Engineer: A tryptophan on one of the target's helices sits at the heart of this site, with our 82-residue minibinder gathered around it. The target is a winged helix-turn-helix domain-containing protein from Oceanospirillaceae.

Target: MKRFTKKEHIIVHLIQRGQISSWEAIASYRHTRLSTVIHELRRAGASIKTVDEPHLGGTHARYLVLDRDSVINTLTPPMRERIEFLMKSANDGTY

Starting binder: SNELISKEFIEFLLANGIIDEEGFNELIKEAGKLNLKEAVKLMVKVVVATSDPPFSEKDIAEFERQAKSHFSYMLREFKRQQ

Here is the predicted structure of the unmutated complex.
Amino acid sequence: MKRFTKKEHIIVHLIQRGQISSWEAIASYRHTRLSTVIHELRRAGASIKTVDEPHLGGTHARYLVLDRDSVINTLTPPMRERIEFLMKSANDGTY
Amino acid sequence: SNELISKEFIEFLLANGIIDEEGFNELIKEAGKLNLKEAVKLMVKVVVATSDPPFSEKDIAEFERQAKSHFSYMLREFKRQQ
């Protein structure tokens, strides 16, 4: 089995779902520092907006992808190939 | 209340992304046996036990606080939809 990092799973989630919350990052991917991943993607050119999670009391950030291609364009060719492979697995009935 | 959580509520948590498959698998074994507080603690235990690297004590405490809030909110929503 190919090992995928927590960051790679989060990138797939962002590309496929267009958004992710801090809660989802912990509960699904065990990643406690989602803001670090978002910062790195933004520095690389990804267009992502931060909003408060209103129905959860506003204590969690939710990150909305404004342009899916902007996330894809942050990826090197090897990383893009890995992400595309992971996305094919997700489409076939993830989990 | 000291109401016991049902199988259907646990399924509702999974469907809404509040728990993952690992949390679901452990909680479903205890359906009808745990109140909300106990269910939160079990889910937190599962998430912490499956984390590498380990969560810090501060992160565990914050995660548990947030889990209580999420589970409580979802129980209200579950009941509203019944």

Analyst: That is target W23, which meets binder I18, M43 and a stretch of helix 4. Target R30, in a loop, is another hub of contacts. All the structures and binding changes here are a computational model's predictions, and none is measured.

Engineer: I only have budget for mutants predicted to improve binding. Does T50W qualify?

Analyst: It doesn't; predicted binding goes down. T50, in binder helix 3, hydrogen-bonds to target R30. The mutant has no reliable placement, perhaps because tryptophan trades a small hydroxyl for a bulky ring.

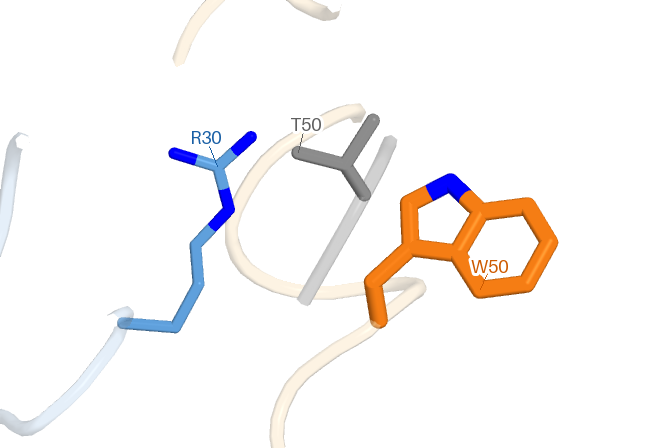
T50W beside target R30, with the old side chain gray, the new one orange and the target blue. Only one of the repeated predictions is pictured each time, with dashes for its possible hydrogen bonds; the description keeps to bonds found in a majority of the models.

Engineer: Can T50Q out-bind the starting design?

Analyst: No, it is predicted to fall short, and its pose is uncertain too. Glutamine can hydrogen-bond, so polarity alone seems insufficient. Threonine's short reach may be what suits target R30.

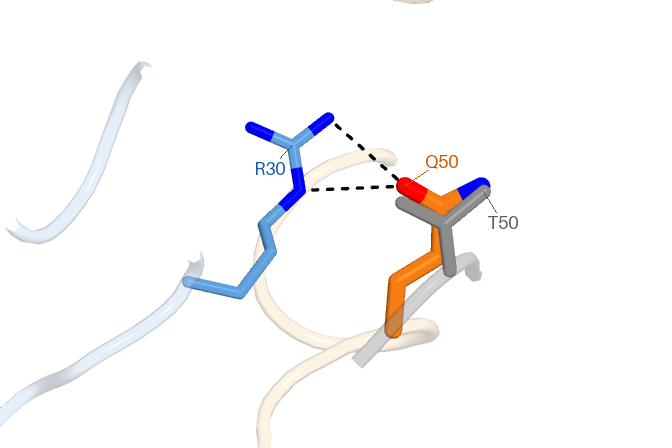
T50Q beside target R30.

Engineer: What's the binding verdict on D20E with D59Q?

Analyst: Unfavorable: weaker predicted binding. Binder D20, in a loop, forms a salt bridge with target R30, and D59, in helix 4, forms one with target R33. One acid lengthens and the other loses its charge, but I can't separate their effects or trust the resulting pose.

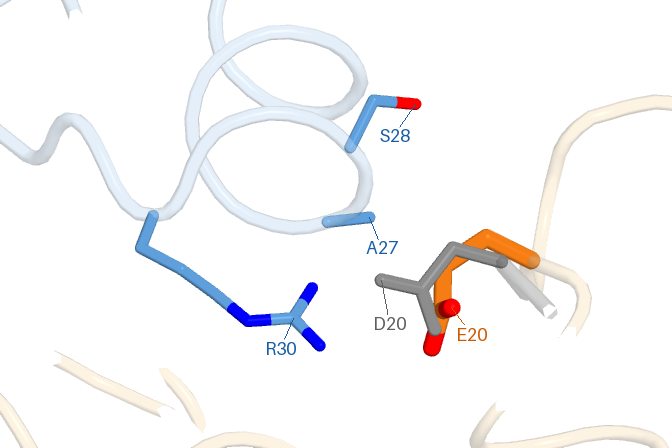
D20E with target A27, S28 and R30.

Engineer: Is E22Y with A67W expected to enhance or reduce affinity?

Analyst: It is expected to reduce it, with no dependable pose. Binder helix 2 loses E22's salt bridge to target R30, while a large ring replaces the methyl that helix 4 rests on target W23. Either could be responsible.

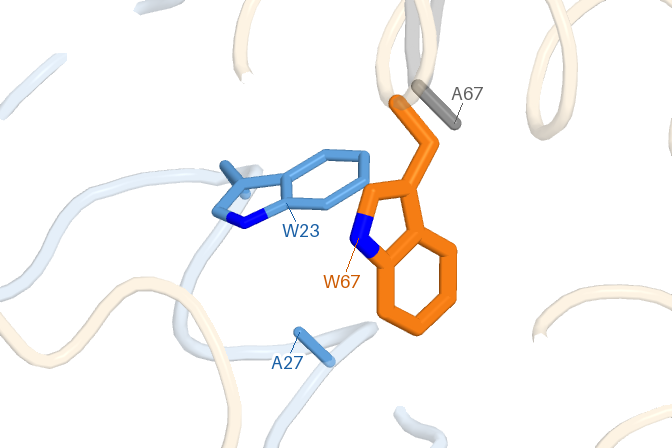
A67W laid onto the earlier design's pose, with target W23 and A27.

Engineer: What's the binding outcome of D20T with F55R?

Analyst: A predicted reduction. Binder loop residue F55 lies against target I26, R30 and T32. The new contacts are unclear, but removing an acid and adding a positive charge near that arginine could both hurt.

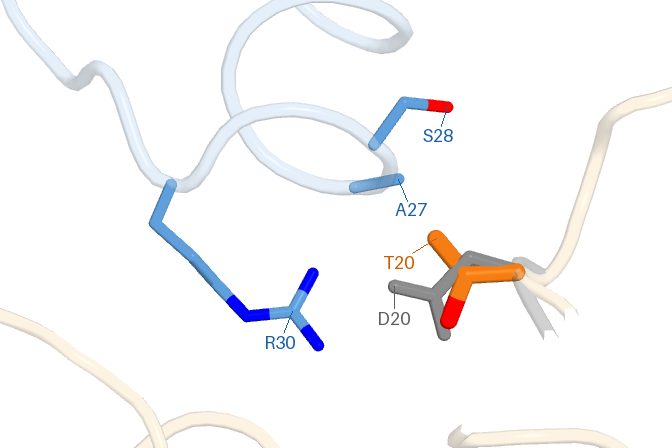
D20T laid onto the earlier design's pose, with target A27, S28 and R30.

Engineer: What's the verdict on D20L?

Analyst: Unfavorable, with weaker modelled binding and no settled placement. Leucine cannot form the salt bridge to target R30, so this single substitution suggests the acid matters.

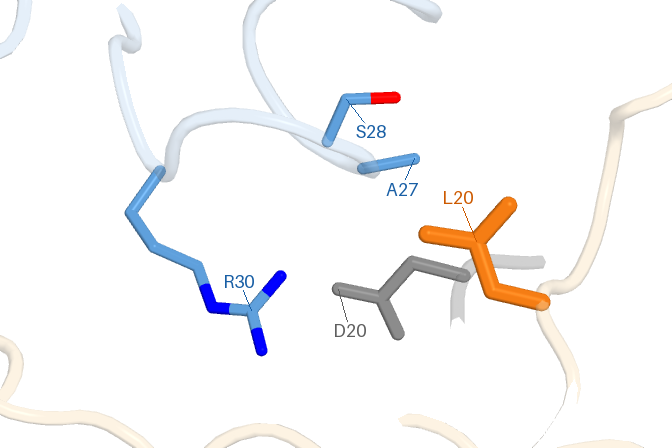
D20L with target A27, S28 and R30.

Engineer: Does F55E earn a place in my budget?

Analyst: It doesn't; computed binding drops, and the pose is unresolved. An acid near target R30 sounds attractive, but the ring it replaces also covers target I26 and T32, where burying a charge may be costly.

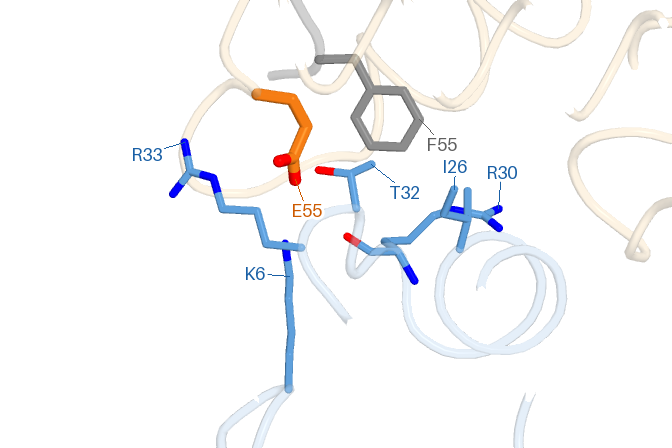
F55E with target K6, I26, R30, T32 and R33.

Engineer: Can M43F with H70N out-bind the starting design?

Analyst: Yes, it is predicted to, and it becomes the current lead. In binder helix 3, F43 keeps methionine's contact with target W23 and adds target A27. In helix 4, N70 touches target W23 and L56 as histidine does, and binder D59 gains a contact with target T32. The phenyl ring may fill this nonpolar patch better, but the credit belongs to the pair.

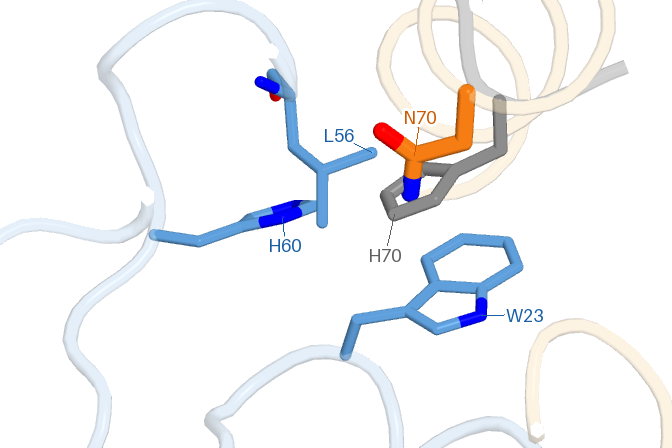
H70N with target W23, L56 and H60.

Engineer: What's the binding verdict on adding F55L?

Analyst: Favorable: stronger predicted binding, so L55 joins the current lead. Leucine gives up the ring's packing against target I26, R30 and T32, and only grazes the threonine. The contacts don't explain the gain.

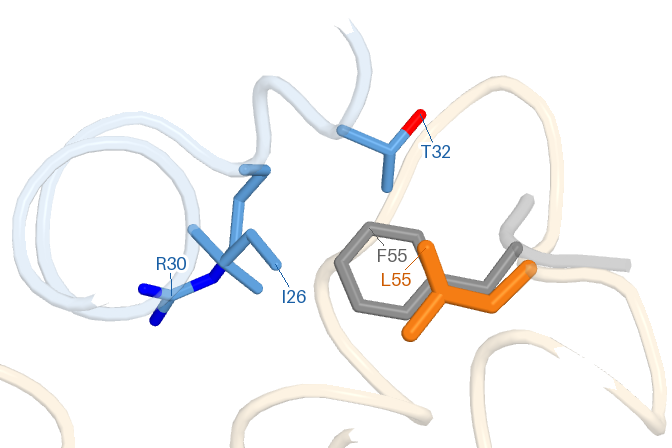
F55L with target I26, R30 and T32.

Engineer: Should E62F with A67E enhance or reduce affinity?

Analyst: It is expected to reduce it sharply, leaving no credible pose. E62, in binder helix 4, only brushes target T59, whereas binder A67 sits against target W23. A charge pressed onto that ring is a plausible cause, though the pair doesn't isolate it.

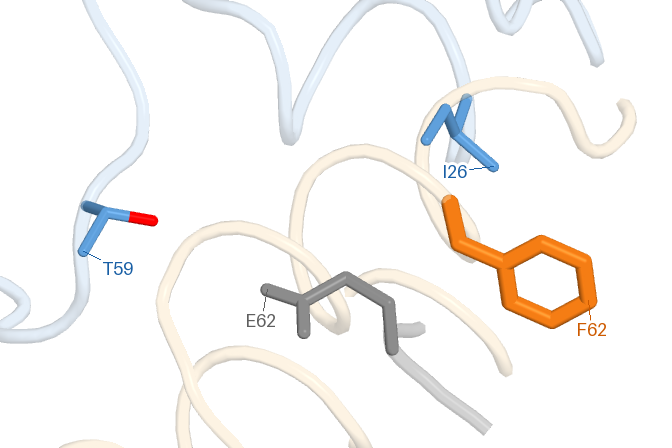
E62F laid onto the earlier design's pose, with target I26 and T59.

Engineer: What's the binding outcome of D52R with Y73H?

Analyst: No meaningful predicted shift, so the current lead stays. Binder loop position 52 keeps its hydrogen bond to target K6, probably because the bond uses the backbone. Y73, in binder helix 4, rests on target H55 and L56 and hydrogen-bonds to the H55 backbone, while its replacement just skims H55. Those contacts appear dispensable, unless the substitutions offset each other.

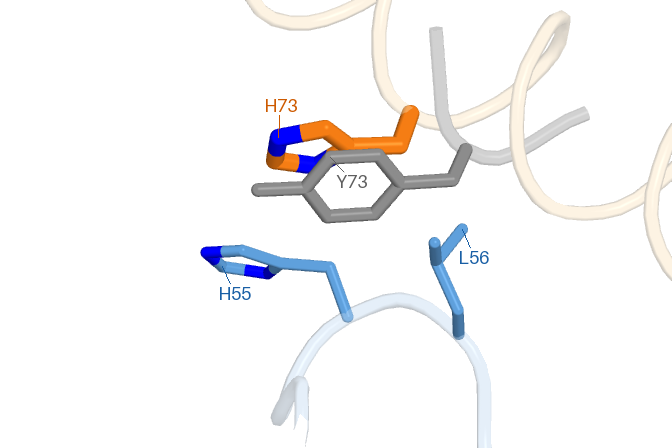
Y73H with target H55 and L56.

Engineer: What's the verdict on A67L?

Analyst: Unfavorable, with far weaker predicted binding. Alanine's contact with target W23 gives way to an uncertain pose. Leucine is also nonpolar, so I infer there is too little room for it.

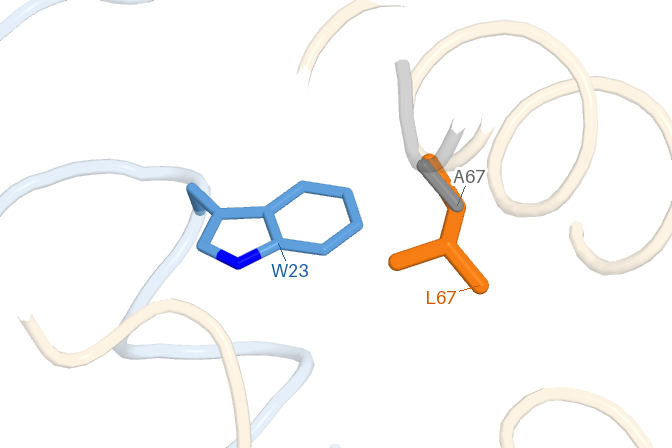
A67L beside target W23.

Engineer: Does I18S qualify for the budget?

Analyst: It doesn't; modelled binding falls steeply. Binder loop residue I18 both leans on target W23 and makes a backbone hydrogen bond to it. Serine loses the bond and only grazes target W23 and A27, and binder N70 loses target L56. The hydrophobic side chain may hold the backbone in position.

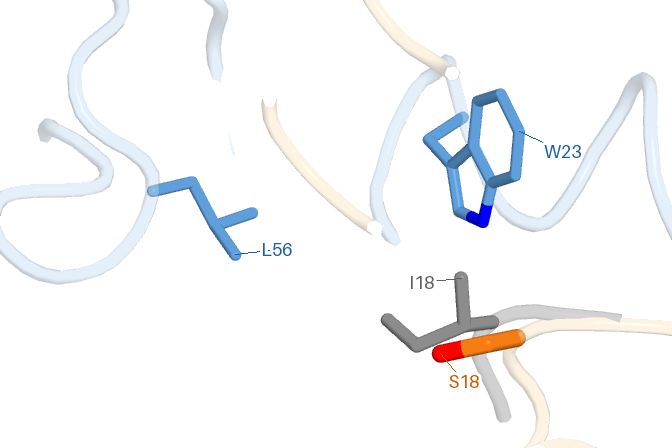
I18S with target W23 and L56.

Engineer: Can V47Y with A67W out-bind the current lead?

Analyst: No, it is predicted to fall far short. V47, in binder helix 3, lies against target R30, and binder A67 against target W23. The mutant can't be placed reliably, and large rings could crowd either spot.

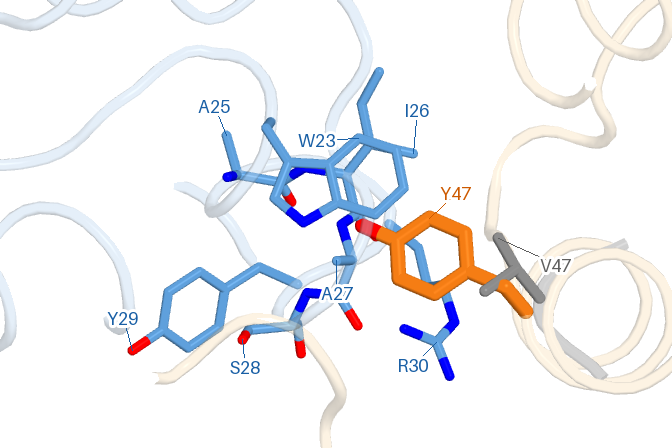
V47Y laid onto the earlier design's pose, with target W23 and A25 through R30.

Engineer: What's the binding verdict on D52L with A67S?

Analyst: Unfavorable: much weaker computed binding, without a trustworthy pose. Leucine might disturb the binder loop that bonds to target K6, or serine's hydroxyl might sit poorly against target W23. I can't say which.

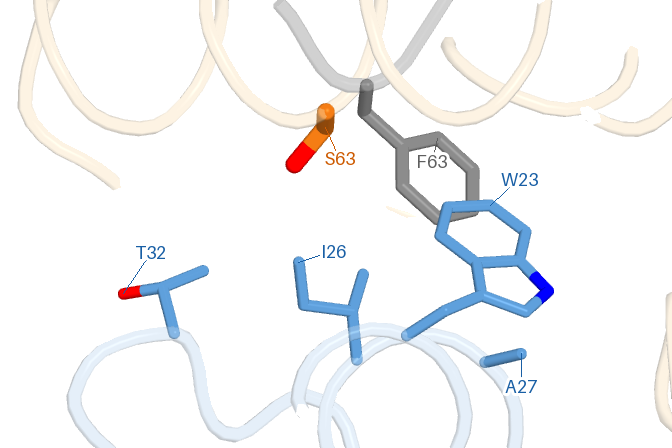
F63S with target W23, I26, A27 and T32.

Engineer: Is F63S expected to enhance or reduce affinity?

Analyst: It is expected to reduce it greatly. F63, in binder helix 4, covers target W23, I26 and A27. The mutant's placement is doubtful, and a small polar serine probably leaves that hydrophobic patch unfilled.

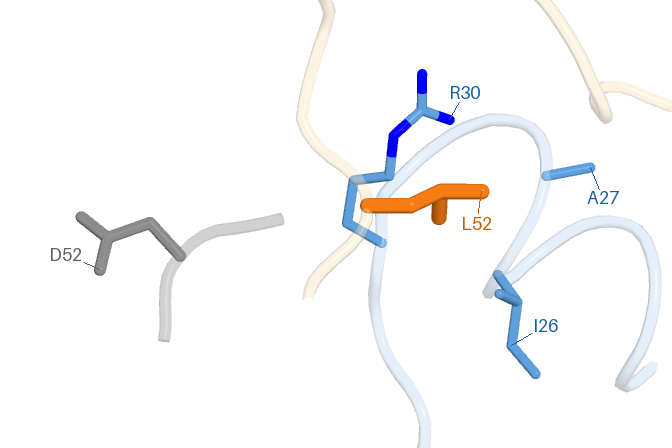
D52L laid onto the earlier design's pose, with target I26, A27 and R30.

Engineer: What's the binding outcome of F63V?

Analyst: A predicted improvement, and V63 enters the current lead. Valine keeps target W23 and I26 while letting go of target A27. Set beside serine, this suggests that the position needs nonpolar character and that a compact side chain fits better than a ring.

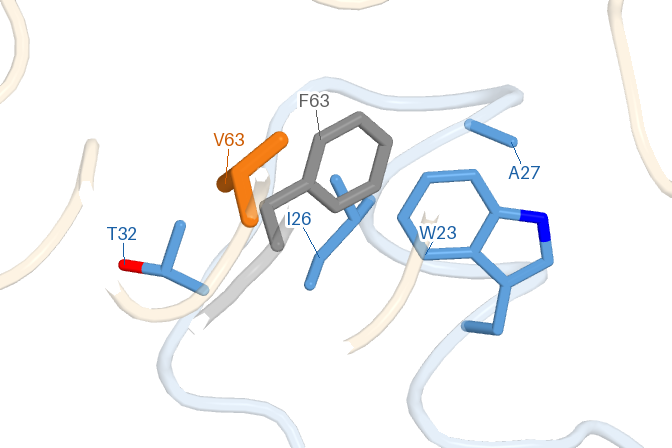
F63V with target W23, I26, A27 and T32.

Engineer: What's the verdict on Q66N?

Analyst: Unfavorable, with far weaker predicted binding and no clear pose. Q66, in binder helix 4, contacts target W23 and H60. Asparagine keeps the amide but is one carbon shorter, so reach probably matters.

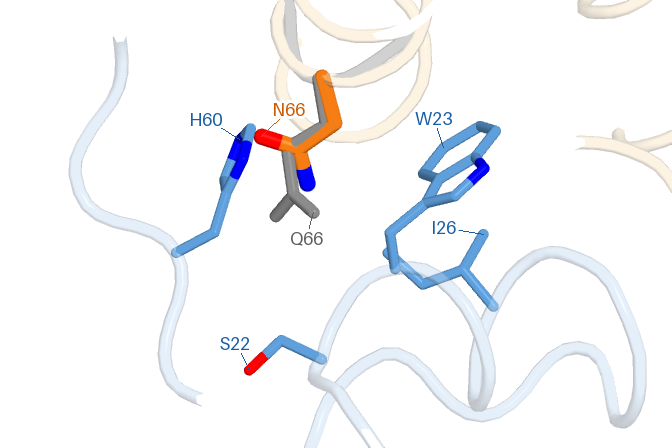
Q66N laid onto the earlier design's pose, with target S22, W23, I26 and H60.

Engineer: Which design comes out best overall?

Analyst: The one carrying M43F, F55L, F63V and H70N. It is predicted to bind far better than the start, with a confidently modelled interface.

Final binder: SNELISKEFIEFLLANGIIDEEGFNELIKEAGKLNLKEAVKLFVKVVVATSDPPLSEKDIAEVERQAKSNFSYMLREFKRQQ

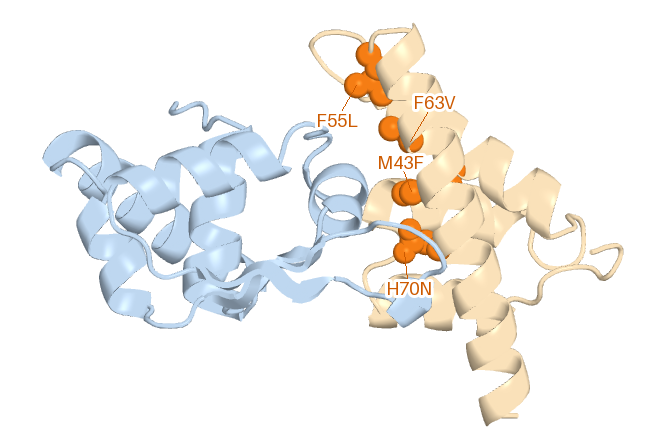
The whole final complex, with the target pale blue, the binder pale orange and the side chains that differ from the start as orange spheres.

Engineer: So what does this target want from a binder?

Analyst: The predictions favor a snug, mostly nonpolar surround for target W23. On the binder, that means a hydrophobic I18, a compact V63, a tiny A67 and the full reach of Q66, with F43 and N70 supported as a pair. For target R30, they favor keeping the binder's acids D20 and E22, the small hydrogen-bonding T50 and the modest V47, although E22 and V47 are never changed alone. Leucine is the best of the residues tried at binder position 55, while 52 and 73 tolerate one paired change.

They argue against extra bulk at binder positions 50 and 67, serine at 18 or 63, charge at 55, a shorter side chain at 66 and loss of the acid at 20.